Nanobody variants against a peptidase C39 domain-containing protein

Target sequence: MWIKYNANPVANRVEDCAIRAVAVALDISWEYAFDLIAKNAKEMGNVMHSNAVFGSVLRQHGFKRFIVPNSCPDCYSLIDFCMDNPEGVYVVGLDSHVVAVIDGNYIDTWDSGNEIPIYYWKEIENGI

Starting nanobody, numbered sequentially along the chain: QVQLQESGGGLVQAGGSLRLSCAASGRLFQYFLLGWYRQAPGKEREFVATINFQGRTKYADSVKGRFTISRDNAKNTVYLQMNSLKPEDTAVYYCAAGPDMNADEPSTDESDYNYWGQGTQVTVSS

Backbone model:
Amino acid sequence: MWIKYNANPVANRVEDCAIRAVAVALDISWEYAFDLIAKNAKEMGNVMHSNAVFGSVLRQHGFKRFIVPNSCPDCYSLIDFCMDNPEGVYVVGLDSHVVAVIDGNYIDTWDSGNEIPIYYWKEIENGI
Amino acid sequence: QVQLQESGGGLVQAGGSLRLSCAASGRLFQYFLLGWYRQAPGKEREFVATINFQGRTKYADSVKGRFTISRDNAKNTVYLQMNSLKPEDTAVYYCAAGPDMNADEPSTDESDYNYWGQGTQVTVSS
């Protein structure tokens, strides 16, 4: 289900979806998510919105990446993903967009539910 | 998965006060529209109060000025402070939560609330 939310405290319209998704998924402030991603961006010599950069932050926080095979023309949507994954924390990669999913709910500034997942990060619990 | 548990119900004399609490599980509480509903015997469940994630509130006309809804995101808890209680306030009180779709006006529509508690009895004696 869609939960309309913008983690960015300025609430402006910017291309910060990776920062917003990391902030929600890690349950941290937008500013702290910015700092984590910026640190890795500098160390890697890359831009903050690169999949490699924000993905490295997720990997450092116990997430693993999985590929979603091309499902079209019977397109497997973000809504379908949420229905199939009613528990857990994910960061889902869409075409030119990234969104946090918690317990089958996607937290986004617009209704991205019809977008098509191409990969996701899943939070993995160690030692339990 | 979100679970809601009400507490603080009981028997009180007319003119008295009670504070209801509702504790929520999970990581979604801070994003939710939260509400209180009540159902008296033989009646339909009715809206009491709601609060969105930005802190905007709405009240049923029958409780305005007497009841106050508040939330504490750090404790995953929503409260209903009930003052100047009347016998007609006697009901089972339900905590409810759902996605917040309108930042300016919290919804009072029951269908916008996906998660419901089991209820707590409030009885106001005359």
């Amino acid at each position: 289900m869609w939960i309309k939310y913008n983690a960015n405290p300025v609430a402006n319209r910017v291309e910060d979806c990776a920062i917003r998704a990391v902030a929600v998924a890690l349950d941290i402030s937008w500013e702290y998510a910015f700092d984590l991603i910026a640190k890795n961006a500098k160390e890697m010599g890359n831009v903050m919105h690169s999949n490699a950069v924000f993905g490295s932050v997720l990997r450092q926080h116990g997430f693993k990446r999985f590929i979603v095979p091309n499902s079209c023309p019977d397109c497997y949507s973000l809504i379908d993903f949420c229905m199939d994954n009613p528990e857990g924390v994910y960061v889902v990669g869409l075409d030119s967009h990234v969104v946090a999913v918690i317990d089958g709910n996607y937290i986004d500034t617009w209704d991205s539910g019809n977008e098509i997942p191409i990969y996701y990060w899943k939070e993995i619990e160690n030692g339990i | 998965q979100v679970q809601l548990q009400e507490s603080g119900g009981g028997l009180v004399q007319a003119g008295g006060s009670l504070r209801l609490s509702c504790a929520a599980s999970g990581r979604l509480f801070q994003y939710f529209l939260l509400g209180w509903y009540r159902q008296a015997p033989g009646k339909e469940r009715e809206f009491v109060a709601t609060i969105n994630f930005q802190g905007r509130t709405k009240y049923a006309d029958s409780v305005k000025g007497r009841f106050t809804i508040s939330r504490d995101n750090a404790k995953n808890t929503v409260y209903l402070q009930m003052n100047s209680l009347k016998p007609e306030d006697t009901a089972v009180y339900y905590c409810a939560a759902g996605p917040d779709m309108n930042a300016d006006e919290p919804s009072t529509d029951e269908s916008d609330y996906n998660y419901w508690g089991q209820g707590t009895q409030v009885t106001v004696s005359s």

All structures and binding changes described here are computational predictions, not experimental observations.

1. R27Y/L28G/Y31G alters CDR1 of the starting nanobody, which has no reliable pose from which to read contacts. With these mutations, the modelled complex seems more loosely bound. The variant cannot be placed reliably either, so contacts do not explain the loss. The start remains the incumbent, the best design so far.

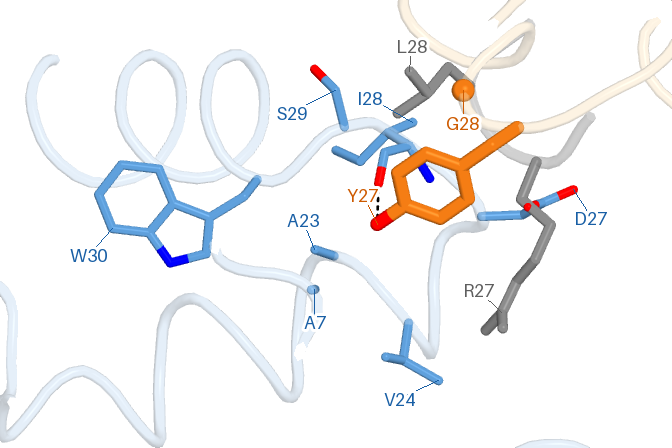
R27Y/L28G near target V24, D27 and W30, with the old binder laid onto the new pose, old side chains gray, new ones orange and target residues blue. The close-ups each come from a single predicted structure, whose polar contacts are dashed; some don't hold up in repeat predictions, and the text doesn't count them.

2. F32L replaces a CDR1 aromatic whose contacts are likewise undefined. Carrying F32L, the binder is predicted to bind better than the incumbent. A defined pose emerges, with L32 grazing target I3. The smaller, more flexible side chain may let the loop settle against the target. F32L is kept.

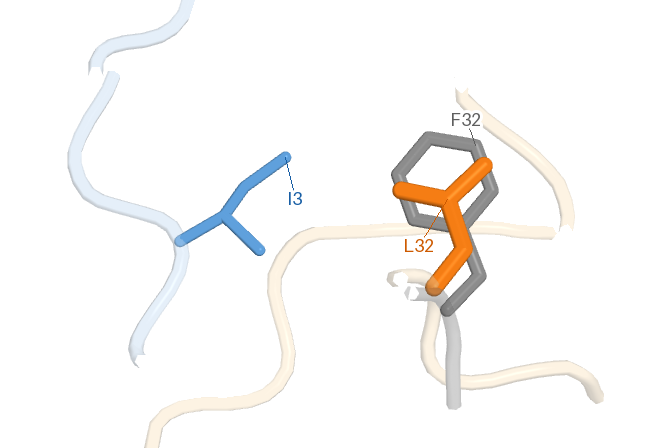
F32L beside target I3.

3. F53T, at a CDR2 residue resting on target Y5: predicted binding improves over the incumbent. T53 makes no persistent contact here, but binder L28 gains packing against target I3. Removing the bulky ring plausibly allows CDR1 to seat more closely. F53T is carried forward.

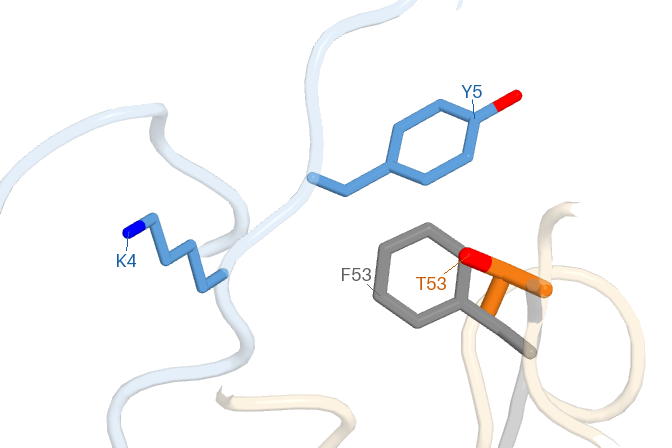
F53T beside target K4 and Y5.

4. R27H/L28M/Y31L changes three CDR1 residues. R27 lies against target V89 and forms a salt bridge with E123; L28 contacts target I3, I102 and N105; and Y31 covers target Y5, V24 and I107. As a result of the mutations, predicted affinity decreases sharply. The pose becomes uncertain. Losing a charge pair and an aromatic ring together may be responsible, although the effects cannot be separated.

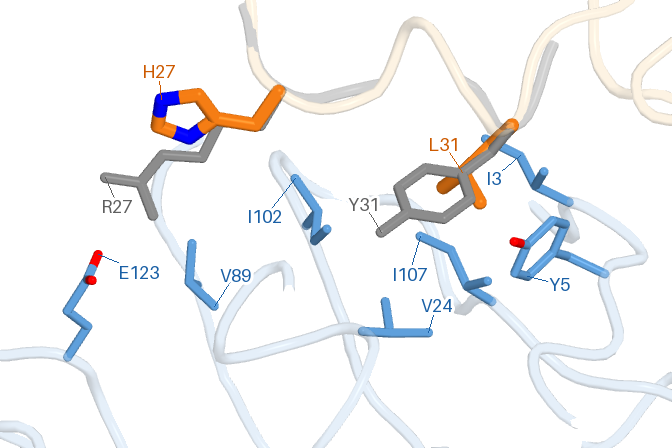
R27H/Y31L laid onto the earlier pose, near target Y5, V24, V89, I107 and E123.

5. Y31F/P99G removes the hydroxyl from Y31, which sits on target Y5, V24 and I107, and replaces a CDR3 proline lying against target M1. Relative to the incumbent, the pair seems to strongly disfavor complex formation in the model. F31 keeps those partners and adds target I102, whereas G99 has no lasting contact. Lost proline packing and a looser CDR3 are plausible causes, but a role for the hydroxyl is not excluded.

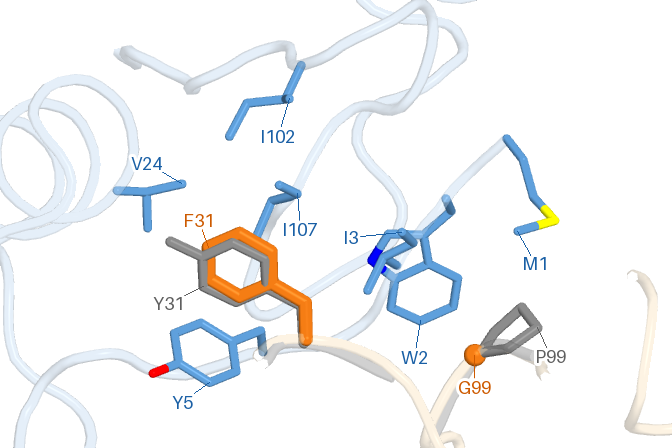
Y31F/P99G near target M1, Y5, V24, I102 and I107.

6. Q30K/Y31E/Y115L affects the hydrogen bond from Q30 to target D27, the packing of Y31 against target Y5, V24 and I107, and the light contact of CDR3 Y115 with target M1 and N105. With these mutations, the modelled complex seems far more loosely bound. No dependable pose remains. A carboxylate at position 31 probably suits its largely nonpolar site poorly, though all three changes may contribute.

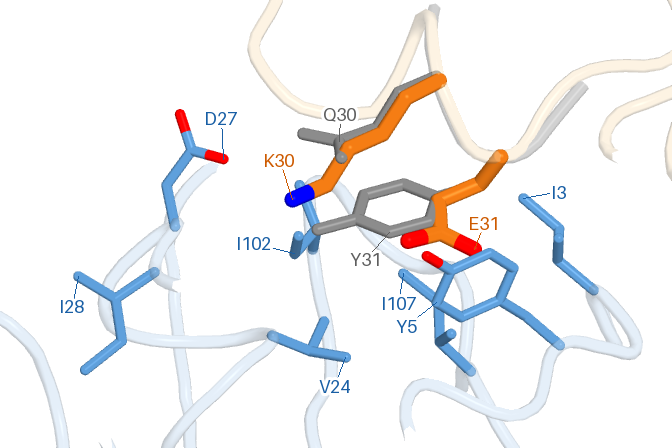
Q30K/Y31E laid onto the earlier pose, near target Y5, V24, D27 and I107.

7. L32Q/D100E/M101E replaces L32, now packed against target I3, and two CDR3 residues: D100, which brushes target K4, and M101, which rests on target W2. Carrying these mutations, the binder is expected to bind far worse than the incumbent. Its placement is unresolved. Two hydrophobic contact residues become polar or charged, which likely makes them costlier to bury.

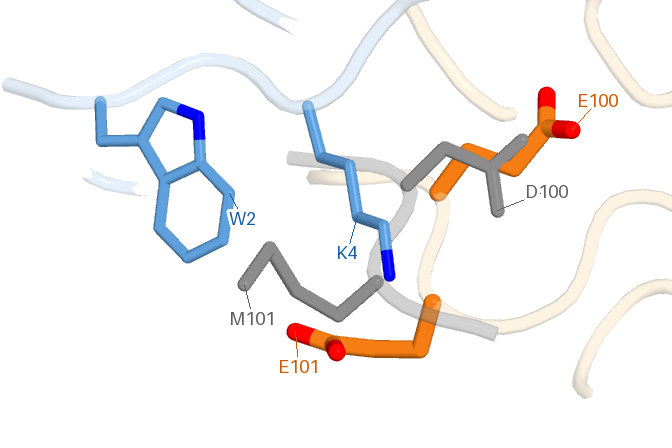
D100E/M101E near target W2 and K4.

8. A103D, at a CDR3 position with no persistent target contact: predicted binding holds steady versus the incumbent. The new aspartate forms a salt bridge with target K4. Binder R27 also gains one with target D103, and Y31 reaches target I102, while binder N114 loses its packing on target M1. That loss and the cost of desolvating charges may offset the gains. A103D is not kept.

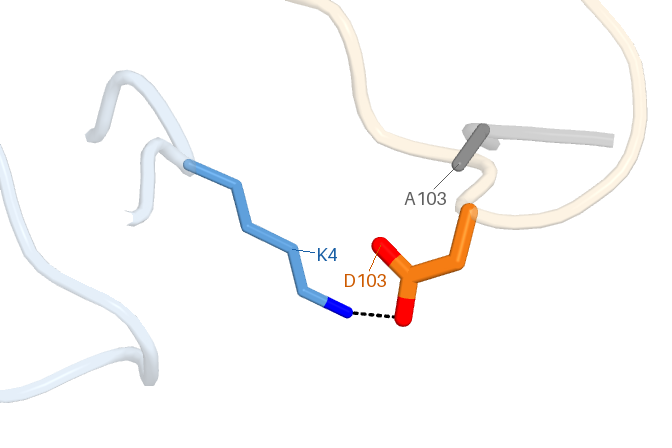
A103D beside target K4.

9. L28T changes the CDR1 leucine that contacts target I3, I102 and N105. As a result of L28T, computed affinity decreases steeply. T28 still meets both isoleucines but no longer reaches N105. A likely explanation is that threonine brings a polar hydroxyl to a site better served by hydrocarbon.

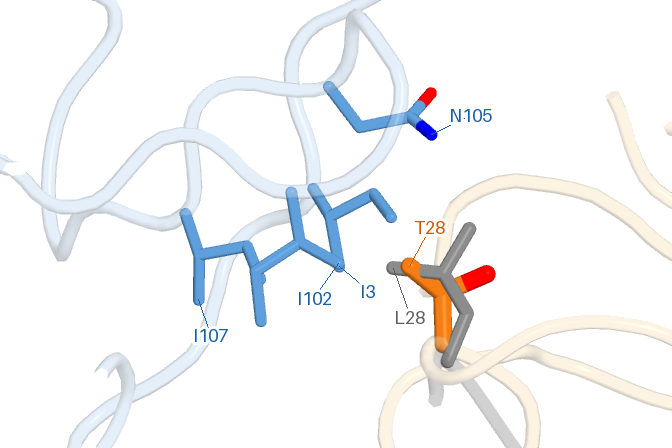
L28T among target I3, I102, N105 and I107.

10. Q30Y/P99L/M101I replaces the hydrogen-bond partner of target D27 and the CDR3 residues lying on target M1 and W2. Relative to the incumbent, the combination is predicted to strongly disfavor complex formation. The binder no longer adopts a trustworthy pose, so contacts cannot identify the cause. Loss of the glutamine amide or of the proline's backbone constraint could contribute.

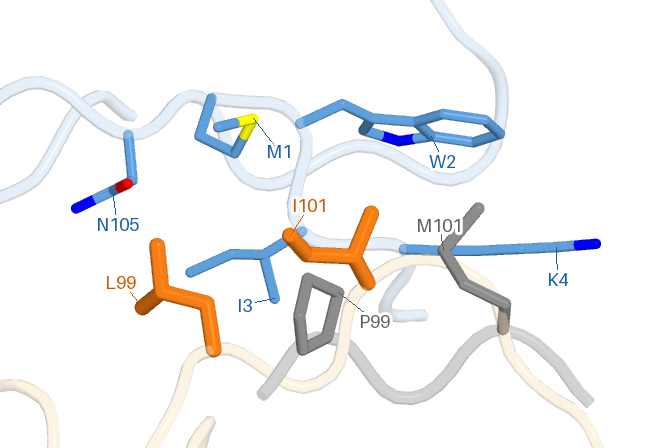
P99L/M101I near target M1, W2, I3 and K4.

11. M101Y/A103E/N114D alters CDR3, where M101 rests on target W2, A103 has no regular partner and N114 lies against target M1. With these mutations, the modelled complex seems more tightly bound. Y101 packs against target W2 and K4 and hydrogen-bonds to the W2 backbone. E103 and D114 only graze target K4 and M1, respectively, and binder T53 now meets target Y5. The tyrosine's added contacts offer a plausible explanation, but this design does not isolate them. All three mutations are kept.

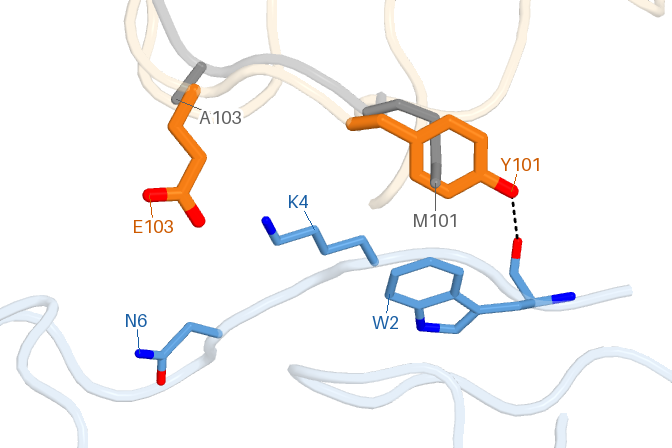
M101Y/A103E near target W2, K4 and N6.

12. D100N/Y101L changes D100, in marginal contact with target K4, and the tyrosine that engages target W2 and K4. Carrying the pair, the binder is predicted to bind far worse than the incumbent. N100 still brushes K4, L101 retains only the W2 packing, and binder T53 leaves target Y5. Leucine's shorter reach and lack of a hydroxyl probably matter, although the lost charge at position 100 may too.

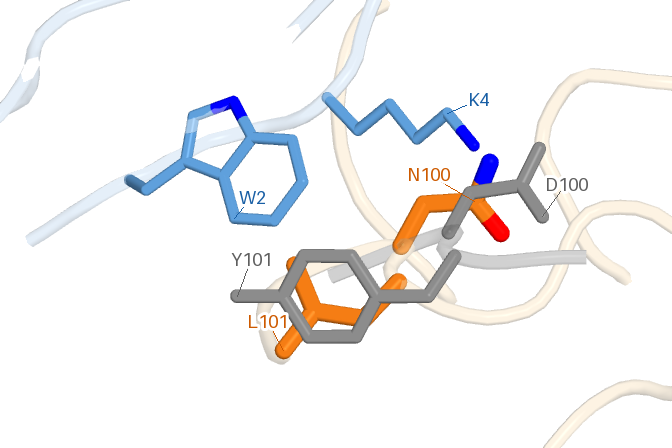
D100N/Y101L beside target W2 and K4.

13. L28V/D114I, where L28 now contacts target I3 and I102 and D114 skims target M1: computed binding improves over the incumbent. V28 keeps both isoleucine contacts and I114 packs against M1, while binder R27 loses its packing on target V89. Isoleucine likely suits the methionine better than a carboxylate does, though neither mutation is tested alone. Valine resembles threonine in shape, which suggests that polarity was the difficulty in design 9. Both mutations are kept.

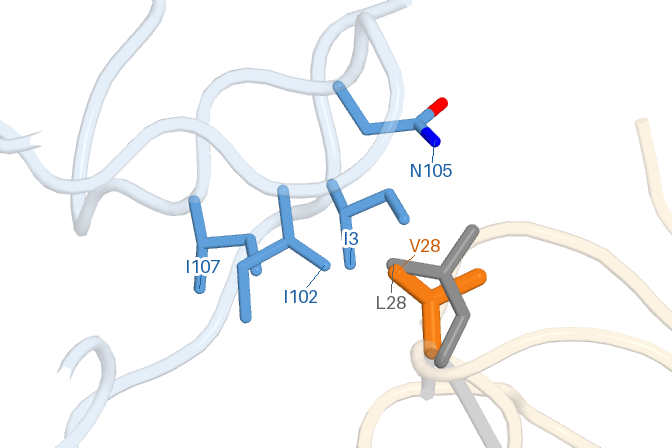
L28V among target I3, I102, N105 and I107.

14. Y101G removes the CDR3 side chain that lies against target W2 and K4 and hydrogen-bonds to the W2 backbone. As a result of Y101G, predicted affinity decreases greatly. G101 has only a glancing contact with K4, and binder E103 loses both its packing and its salt bridge with that lysine. The tyrosine appears to support this neighboring charge pair as well as making its own contacts.

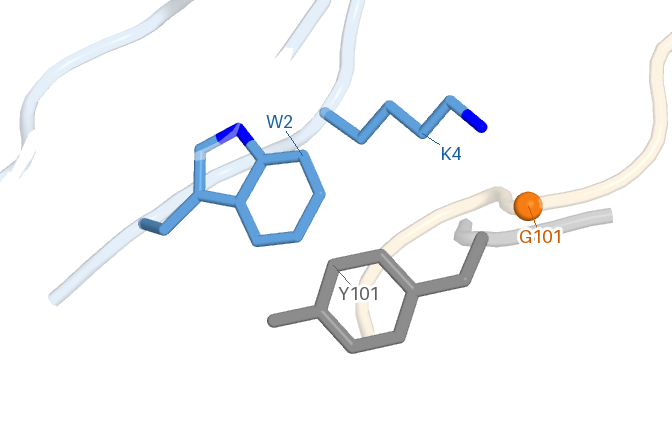
Y101G beside target W2 and K4.

15. Y31L replaces the CDR1 ring that spans target Y5, V24 and I107. Relative to the incumbent, Y31L seems to strongly disfavor complex formation in the model. L31 contacts target I3, Y5 and I107 but misses V24. Binder Q30 loses its hydrogen bond to target D27, and T53 leaves target Y5. Binder R27 trades its salt bridge with target D103 for one with E123 and regains V89, while P99 picks up target M1. These shifts suggest that the tyrosine helps position the surrounding interface, and that hydrophobicity alone is insufficient here.

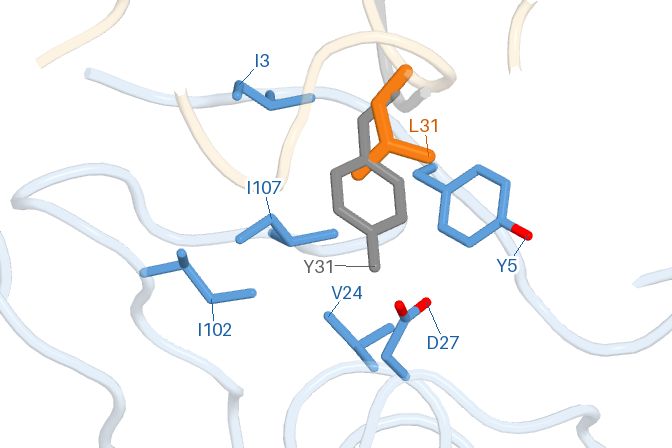
Y31L among target I3, Y5, V24, D27 and I107.

16. Y101M, at the tyrosine that contacts target W2 and K4 and bonds to the W2 backbone: predicted binding deteriorates versus the incumbent. M101 still packs against both residues, but the hydrogen bond is gone and binder E103 loses its packing and salt bridge with target K4. The retained packing may explain why the penalty is smaller than for glycine. This single reversion supports a contribution from M101Y in design 11.

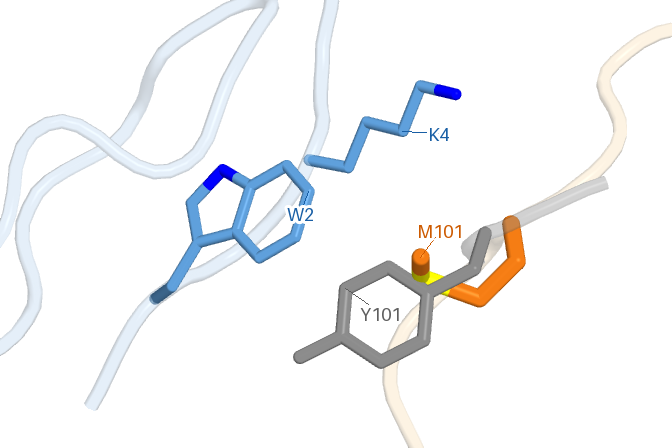
Y101M beside target W2 and K4.

The best overall is design 13, which carries L28V/F32L/F53T/M101Y/A103E/N114I relative to the start. It is predicted to bind far better than the starting nanobody, and its interface is modelled with confidence.

Final sequence: QVQLQESGGGLVQAGGSLRLSCAASGRVFQYLLLGWYRQAPGKEREFVATINTQGRTKYADSVKGRFTISRDNAKNTVYLQMNSLKPEDTAVYYCAAGPDYNEDEPSTDESDYIYWGQGTQVTVSS

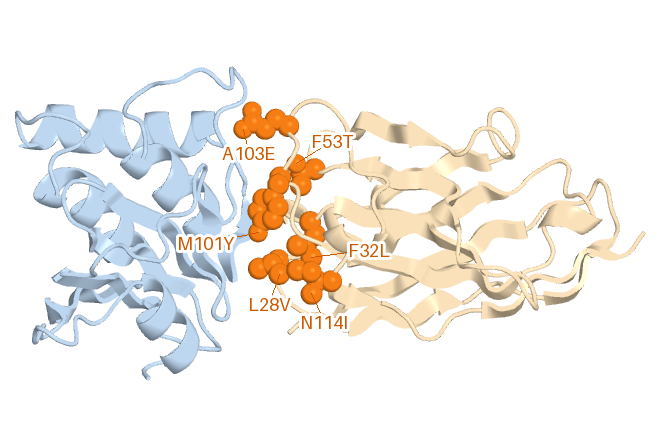
The final complex, with the target pale blue, the binder pale orange and side chains that differ from the start as orange spheres.

The predictions favor a binder that covers the target's N-terminal strand, M1 to K4, and the adjoining patch of Y5, V24, I102 and I107. In CDR1, they favor tyrosine at 31 against target Y5, V24 and I107, with aliphatic residues alongside: valine or leucine at 28 on target I3 and I102, and leucine at 32 on I3. Binder Q30 hydrogen-bonds to target D27, and R27 pairs with target D103 and E125, although neither position is varied alone. In CDR2, threonine is preferred to phenylalanine at 53, beside target Y5.

In CDR3, the clearest preference is tyrosine at 101, which combines packing on target W2 and K4 with a backbone hydrogen bond. Binder E103 pairs with K4, and I114 and Y115 cover target M1, but their separate contributions are unresolved. The predictions argue against a polar residue at 28, phenylalanine at 32 and nonaromatic replacements at 31 or 101. Less directly, they also discourage replacing binder P99 or placing charges on the hydrophobic contacts. An added salt bridge need not improve predicted binding by itself.